# Reading a minibinder's interface with acyl carrier protein

The binder covers a mostly helical surface of acyl carrier protein from Myxococcus xanthus, where hydrophobic side chains lie among acidic ones.

Target sequence: MCDIVKLIVKDHSGADFESITPEARLIEDLGMDYLDHIEFVMDLEDTFVIEIPDEEAEKIITVGDACDYVIKNLPD

The starting binder, a 92-residue minibinder: SSIKEIVEEFKKEARKLINILLDNPEEIDEKIFEKIINALIKAAEKAVERVKKQGGSGAEEVIKFIIRLGKRVMSFLKRLYKKIIEERKKNQ

Computed backbone of the complex, before any changes:
Amino acid sequence: MCDIVKLIVKDHSGADFESITPEARLIEDLGMDYLDHIEFVMDLEDTFVIEIPDEEAEKIITVGDACDYVIKNLPD
Amino acid sequence: SSIKEIVEEFKKEARKLINILLDNPEEIDEKIFEKIINALIKAAEKAVERVKKQGGSGAEEVIKFIIRLGKRVMSFLKRLYKKIIEERKKNQ
């Protein structure tokens, strides 16, 4: 699960895999702007077949936050 | 222009509108914010019409993407505006 999330982070940020650590902040550390972040969240929803309401998306600040949300909310 | 270019132009406009709000928090009132929201809606409508005119087997999925992205950007703008107004009240 987290390895797939990291691939999606790389796709939307262009960051090196070495930089994509659980503590890395998607916008401040990995170079996403706010539109990139919105698209990233939409890609998470599509990839894992989950819903991420806007209020929850706002709390996804780090790579680890994204991984935690996906793991907690997997439909299977 | 290609469907990819239409989508990229919509994203560029969406990004510009987000940045107007982020870069000018003290200048934005309800009237200006409504103009920002209307600009986003018009940009999405224009992009949808251009994709419809171009057509092709992927057009309907791209239209759904534009609408979905547009709705998400609108929700973000509304949340950001609310935070700007709340912060303004704290500093009064």
């Amino acid at each position: 699960m987290c390895d797939i999330v990291k691939l999606i982070v790389k796709d939307h940020s262009g960051a090196d895999f070495e930089s994509i650590t659980p503590e890395a902040r998607l916008i401040e550390d990995l170079g996403m702007d706010y539109l990139d972040h919105i698209e990233f969240v939409m890609d998470l929803e599509d990839t894992f077949v989950i819903e991420i309401p806007d209020e929850e998306a706002e709390k996804i600040i780090t790579v680890g936050d994204a991984c935690d949300y996906v793991i907690k909310n997997l439909p299977d | 222009s290609s469907i990819k270019e239409i989508v990229e132009e919509f994203k560029k406009e969406a990004r510009k509108l987000i940045n107007i709000l982020l870069d000018n928090p003290e200048e934005i009132d309800e009237k200006i914010f409504e103009k920002i929201i209307n600009a986003l809606i018009k940009a999405a409508e224009k992009a949808v019409e251009r994709v419809k005119k171009q057509g092709g087997s992927g057009a309907e999925e791209v239209i759904k993407f534009i609408i979905r992205l547009g709705k998400r950007v609108m929700s973000f703008l509304k949340r950001l505006y609310k935070k700007i107004i709340e912060e303004r009240k704290k500093n009064q």

Structures and outcomes here all come from computer predictions, and none is measured. Each design makes swaps in the binder and is compared with the parent sequence, the best so far.

## Helices 1 and 3 across the acidic face

The binder's Arg68 packs against target Met42, hydrogen-bonds to its backbone and forms salt bridges with Glu45 and Asp46, while binder Leu69 touches target Leu35 and Met42. If we make R68S and L69H, do we lose predicted affinity? Yes, it falls sharply. No reliable binding arrangement emerges, perhaps because charge pairing and hydrophobic packing are disturbed together.

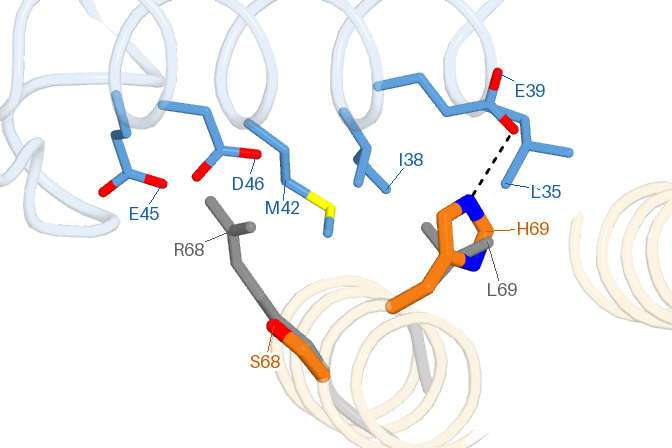
R68S and L69H near target Leu35, Met42, Glu45 and Asp46, with old side chains gray, new ones orange and target residues blue. Each close-up shows one of several predicted models, with close polar atoms joined by dashes; only those that persist from model to model count as bonds in the text.

Binder Arg15 touches target Asp33 and Leu35 and pairs with Asp33 and Asp36, while Arg68 holds target Met42, Glu45 and Asp46. What's the verdict on R15W with R68V? Unfavorable: predicted binding is much weaker. Trp15 lies against target Asp33, Tyr34 and Leu35, and Val68 against Met42, but packing apparently cannot replace the lost salt bridges.

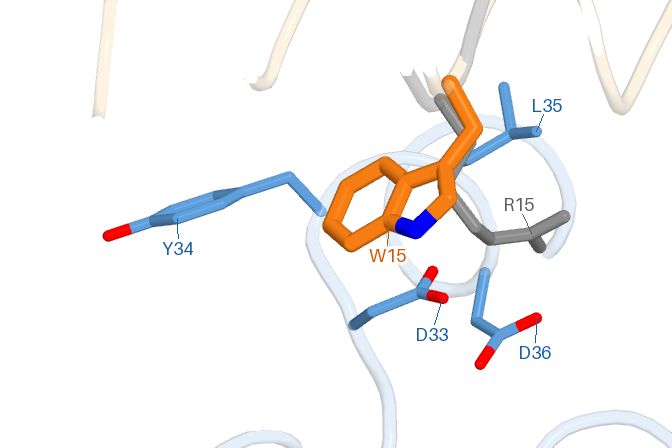
R15W beside target Asp33, Tyr34, Leu35 and Asp36.

Binder Lys11 touches target Leu35 and pairs with Glu39, and binder Lys83 pairs with target Glu58. Should K11N with K83L count as a gain of binding? No, predicted binding is about level. Asn11 keeps the Leu35 contact and hydrogen-bonds to Glu39, while Leu83 has no lasting partner. A new salt bridge from binder Arg79 to target Asp54 may help compensate.

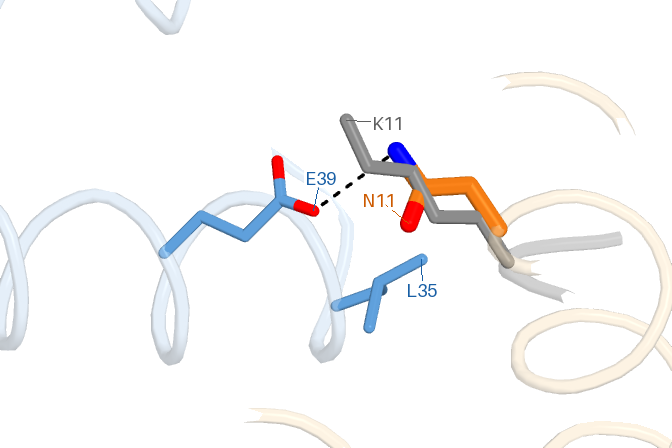
K11N beside target Leu35 and Glu39.

Does L69I with K83P leave the target bound more firmly, given that the old residues touch target Leu35 and Met42, and Glu58, respectively? No, less firmly in the prediction. Ile69 trades Leu35 for Glu39, Pro83 loses Glu58, and binder Phe76 leaves target Ile38. Either isoleucine's different branching or proline's disruption of the helix could be responsible.

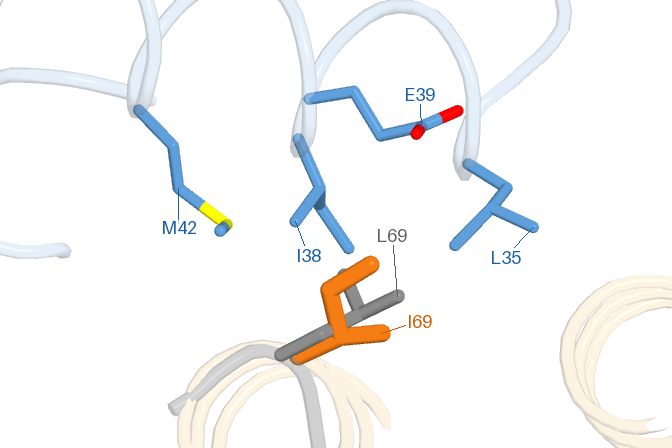
L69I near target Leu35, Ile38, Glu39 and Met42.

Binder Arg15 pairs with target Asp33 and Asp36, and binder Phe65 rests on target Met42. Is R15V with F65L a better, worse or equivalent binder? Worse, as modelled. Val15 touches only target Leu35, and Leu65 just grazes Met42, so both lost charge and thinner packing may matter.

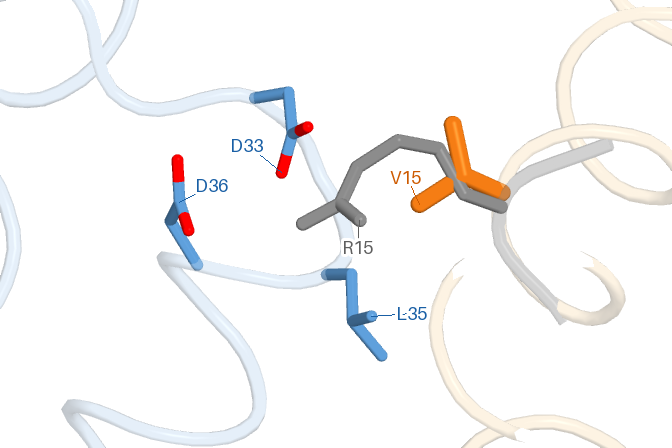
R15V beside target Asp33, Leu35 and Asp36.

Binder Phe65 lies against target Met42, and binder Arg79 pairs with target Glu58. Does F65Y with R79K weaken or strengthen the association? Neither, by prediction. Tyr65 keeps Met42 and adds a hydrogen bond to target Glu39. Lys79 keeps Glu58, although binder Lys83 loses it. Preserving the ring and the positive charge probably explains the tolerance.

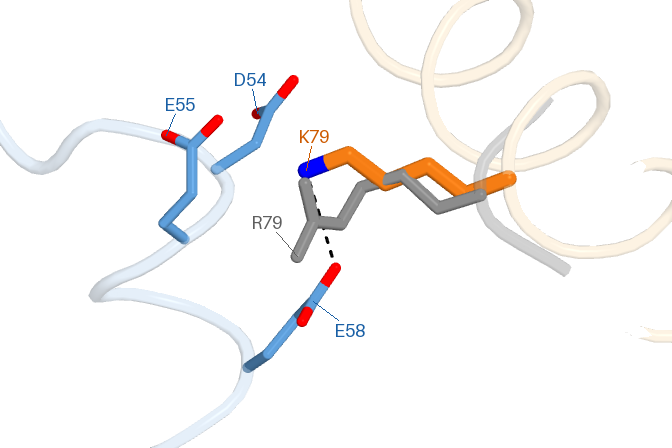
R79K near target Asp54, Glu55 and Glu58.

Binder Arg68 and Leu69 share target Met42, with the arginine also reaching Glu45 and Asp46. If we make R68F and L69E, do we lose affinity? Yes, a large loss is predicted. The binder finds no convincing placement, plausibly because a positive charge disappears and a negative one arrives on hydrophobic surface near target Glu39.

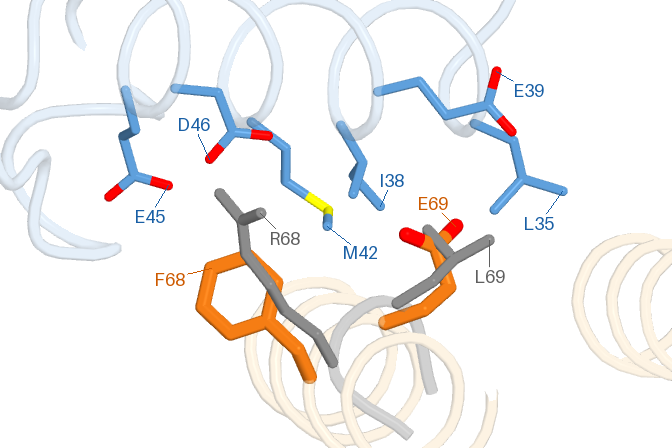
R68F and L69E near target Leu35, Glu39, Met42, Glu45 and Asp46.

Binder Arg72 packs on target Ile38, pairs with Glu45 and Asp54, and hydrogen-bonds to the Ile52 backbone, while binder Arg15 pairs with target Asp33 and Asp36. What's the verdict on R15Y with R72A? Strongly unfavorable for predicted binding. Tyr15 touches only Asp33, and Ala72 scarcely reaches Ile38 and Met42. Both acidic patches lose an arginine, which likely outweighs binder Arg79's new pairing with Asp54.

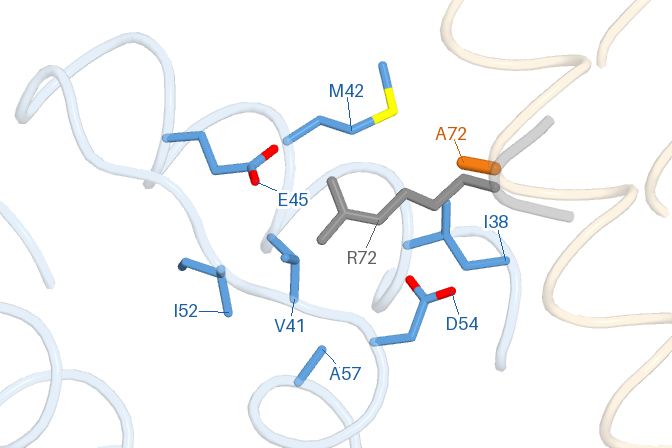
R72A near target Ile38, Met42, Glu45, Ile52 and Asp54.

## Around the target's Tyr34, Leu35 and Met42

Binder Leu22 touches target Tyr34, while binder Lys71 has no stable contact. Should L22V with K71R count as a gain of binding? Yes, a gain is predicted, and this becomes the parent sequence. Val22 keeps Tyr34, and Arg71 stays uninvolved. Elsewhere, binder Ile18, Arg72 and Arg79 gain packing on target Tyr34, Met42 and Asp54, respectively. The smaller valine may let the surfaces settle closer, though neither swap is tested alone.

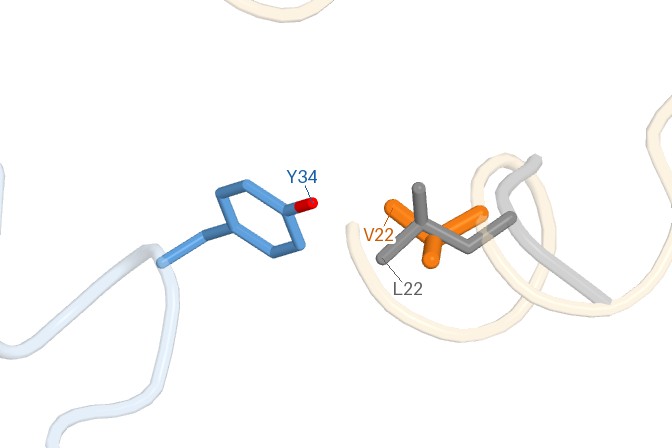
L22V beside target Tyr34.

Binder Leu69 sits on target Leu35 and Met42, and binder Lys83 pairs with target Glu58. Does L69Y with K83E hold the target more firmly than the parent sequence? No, far less firmly, as computed. Tyr69 touches target Ile38, Glu39 and Met42, Glu83 has no steady partner, and binder Lys11 and Arg15 lose some contacts. The ring may displace helix 1, and the glutamate may repel Glu58.

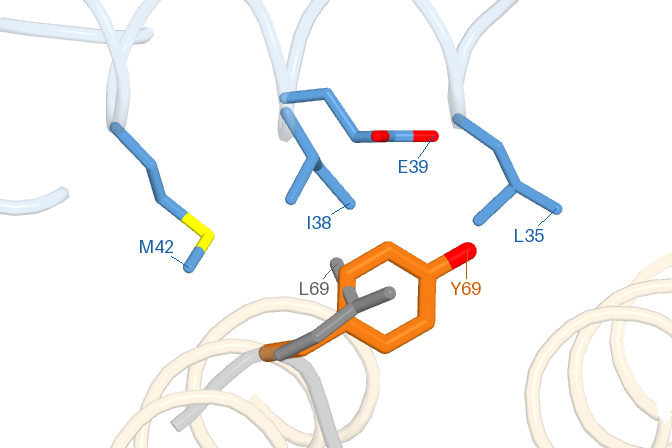
L69Y near target Leu35, Ile38, Glu39 and Met42.

R68F with L69G replaces the arginine paired with target Glu45 and Asp46 and the leucine on target Leu35 and Met42. Is the result better, worse or equivalent? A far worse binder is predicted. Phe68 retains only packing on Met42, which Gly69 hardly reaches. Beyond the missing salt bridges, glycine probably leaves a gap and loosens the helix.

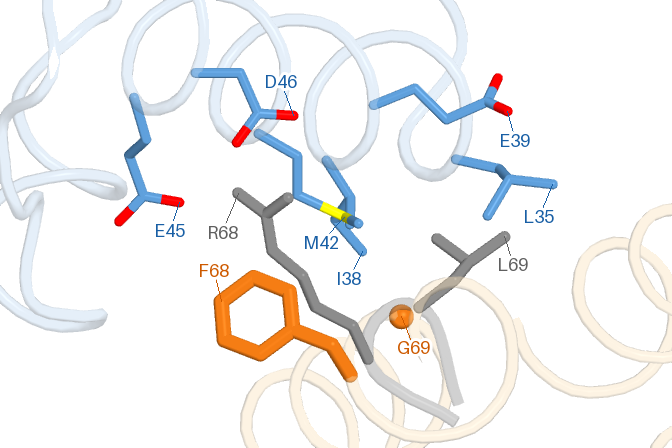
R68F and L69G near target Leu35, Met42, Glu45 and Asp46.

Binder Lys11 meets target Leu35 and Glu39, and binder Phe76 covers target Tyr34 and Ile38. Does K11Y with F76M weaken or strengthen the association? It weakens it greatly in the model. Both replacements keep their partners, with a hydrogen bond replacing the Glu39 salt bridge, but binder Arg15, Leu69 and Arg79 each lose a packing contact. Altered shape may unsettle the fit, though these contacts don't fully explain so large a drop.

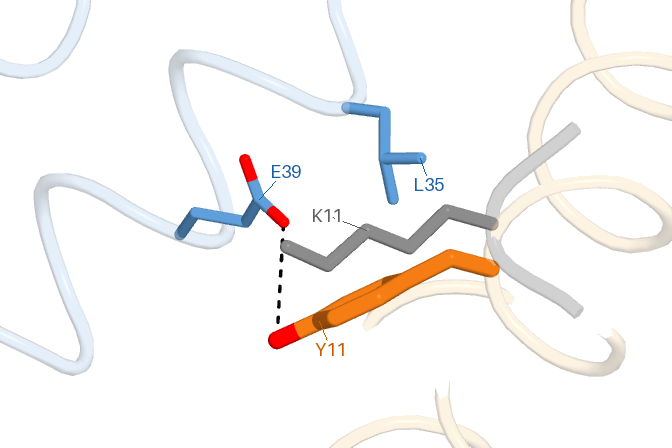
K11Y beside target Leu35 and Glu39.

Binder Ala14 brushes target Leu35, which binder Leu69 covers along with Met42. If we make A14S and L69V, do we lose affinity? Yes, predicted affinity falls. Ser14 makes no lasting contact and Val69 keeps only Met42, while binder Ile18 leaves Leu35 and Phe76 leaves target Ile38. Thinner hydrophobic cover is the likely cause.

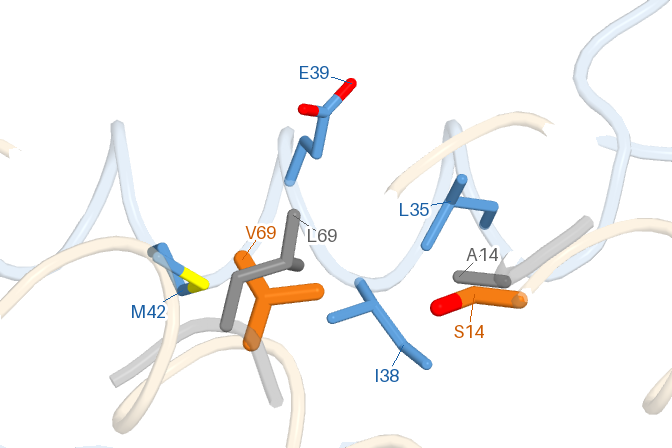
A14S and L69V near target Leu35, Ile38, Glu39 and Met42.

## The binder's outer positions and contact face

The binder's Lys16, in helix 1, and Lys35, in helix 2, make no steady contact with the target. What's the verdict on K16R with K35G? Favorable: stronger binding is predicted, and both swaps enter the parent sequence. Neither new residue engages the target, so the contacts leave this gain unexplained.

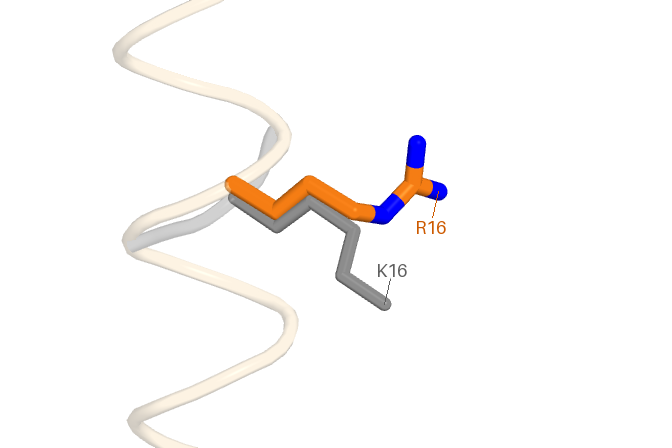
K16R, with no target residue near enough to draw.

Binder Arg68 and Arg72 both touch target Met42 and together pair with Glu45, Asp46 and Asp54. Should R68N with R72W count as a gain of binding? No, it is expected to lose binding. Asn68 touches Met42, while Trp72 spreads over target Ile38, Val41, Met42, Asp54 and Ala57. That broad packing may partly offset the missing salt bridges and backbone hydrogen bonds.

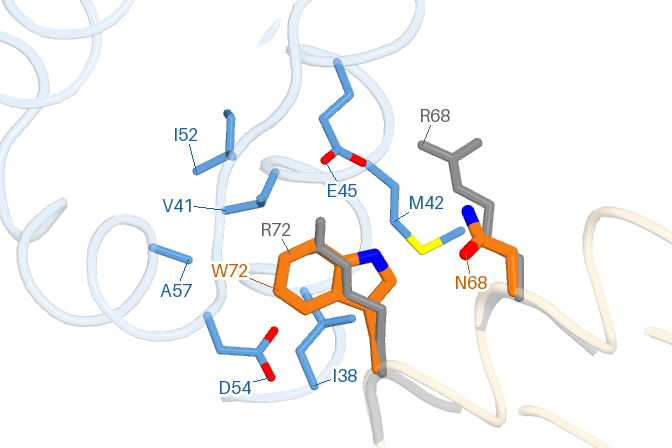
R68N and R72W near target Ile38, Val41, Met42, Glu45, Asp54 and Ala57.

Binder Ile18 packs against target Tyr34 and Leu35, and binder Phe76 against target Tyr34 and Ile38. Does I18N with F76E leave the target bound more firmly? No, the predicted hold is much looser. Both replacements keep only Tyr34, which binder Val22 loses. Polar groups probably suit this hydrophobic patch poorly, especially a negative one on an acidic target.

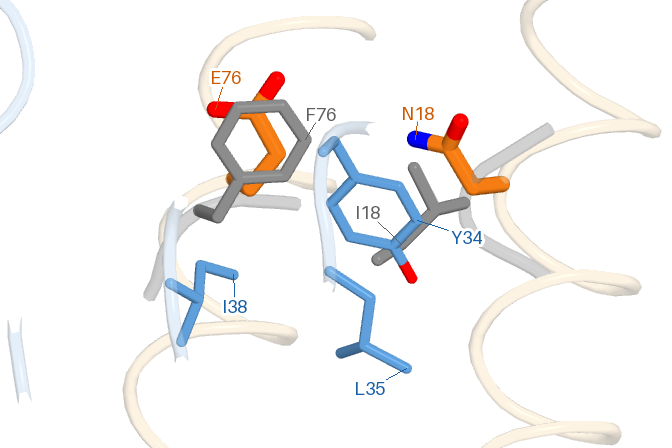
I18N and F76E near target Tyr34, Leu35 and Ile38.

## What the target wants from a binder

The best design overall carries L22V, K71R, K16R and K35G, and is predicted to bind better than the start, with a confidently modelled interface.

Its sequence: SSIKEIVEEFKKEARRLINILVDNPEEIDEKIFEGIINALIKAAEKAVERVKKQGGSGAEEVIKFIIRLGRRVMSFLKRLYKKIIEERKKNQ

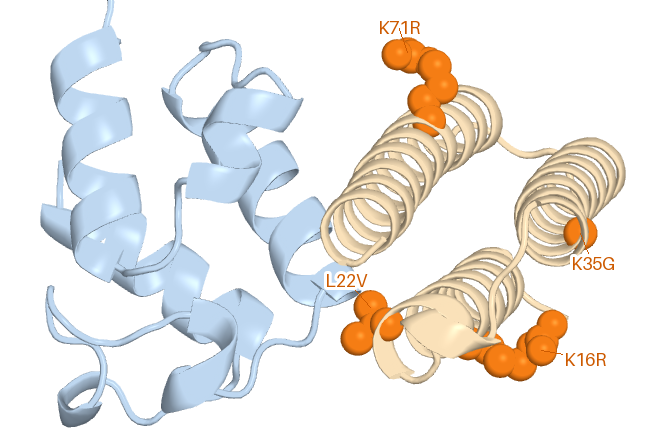
The final complex, with the target pale blue, the binder pale orange and side chains changed from the start as orange spheres.

The predictions favor a hydrophobic center bordered by positive charges, although paired swaps leave individual contributions uncertain. On the binder, they favor arginine at 15 for target Asp33 and Asp36, at 68 for Glu45 and Asp46, and at 72 for Glu45, Asp54 and the Ile52 backbone. Binder Ile18, Val22, Leu69, Phe76 and an aromatic ring at 65 suit the target's Tyr34, Leu35, Ile38 and Met42.

The binder's edges appear more forgiving: asparagine at 11, lysine at 79 and leucine at 83 each occur in a design with little predicted change. The predictions argue against removing the arginines at 15, 68 or 72, reshaping Leu69, putting polar or acidic residues on the hydrophobic center, or placing proline or glycine in helix 3.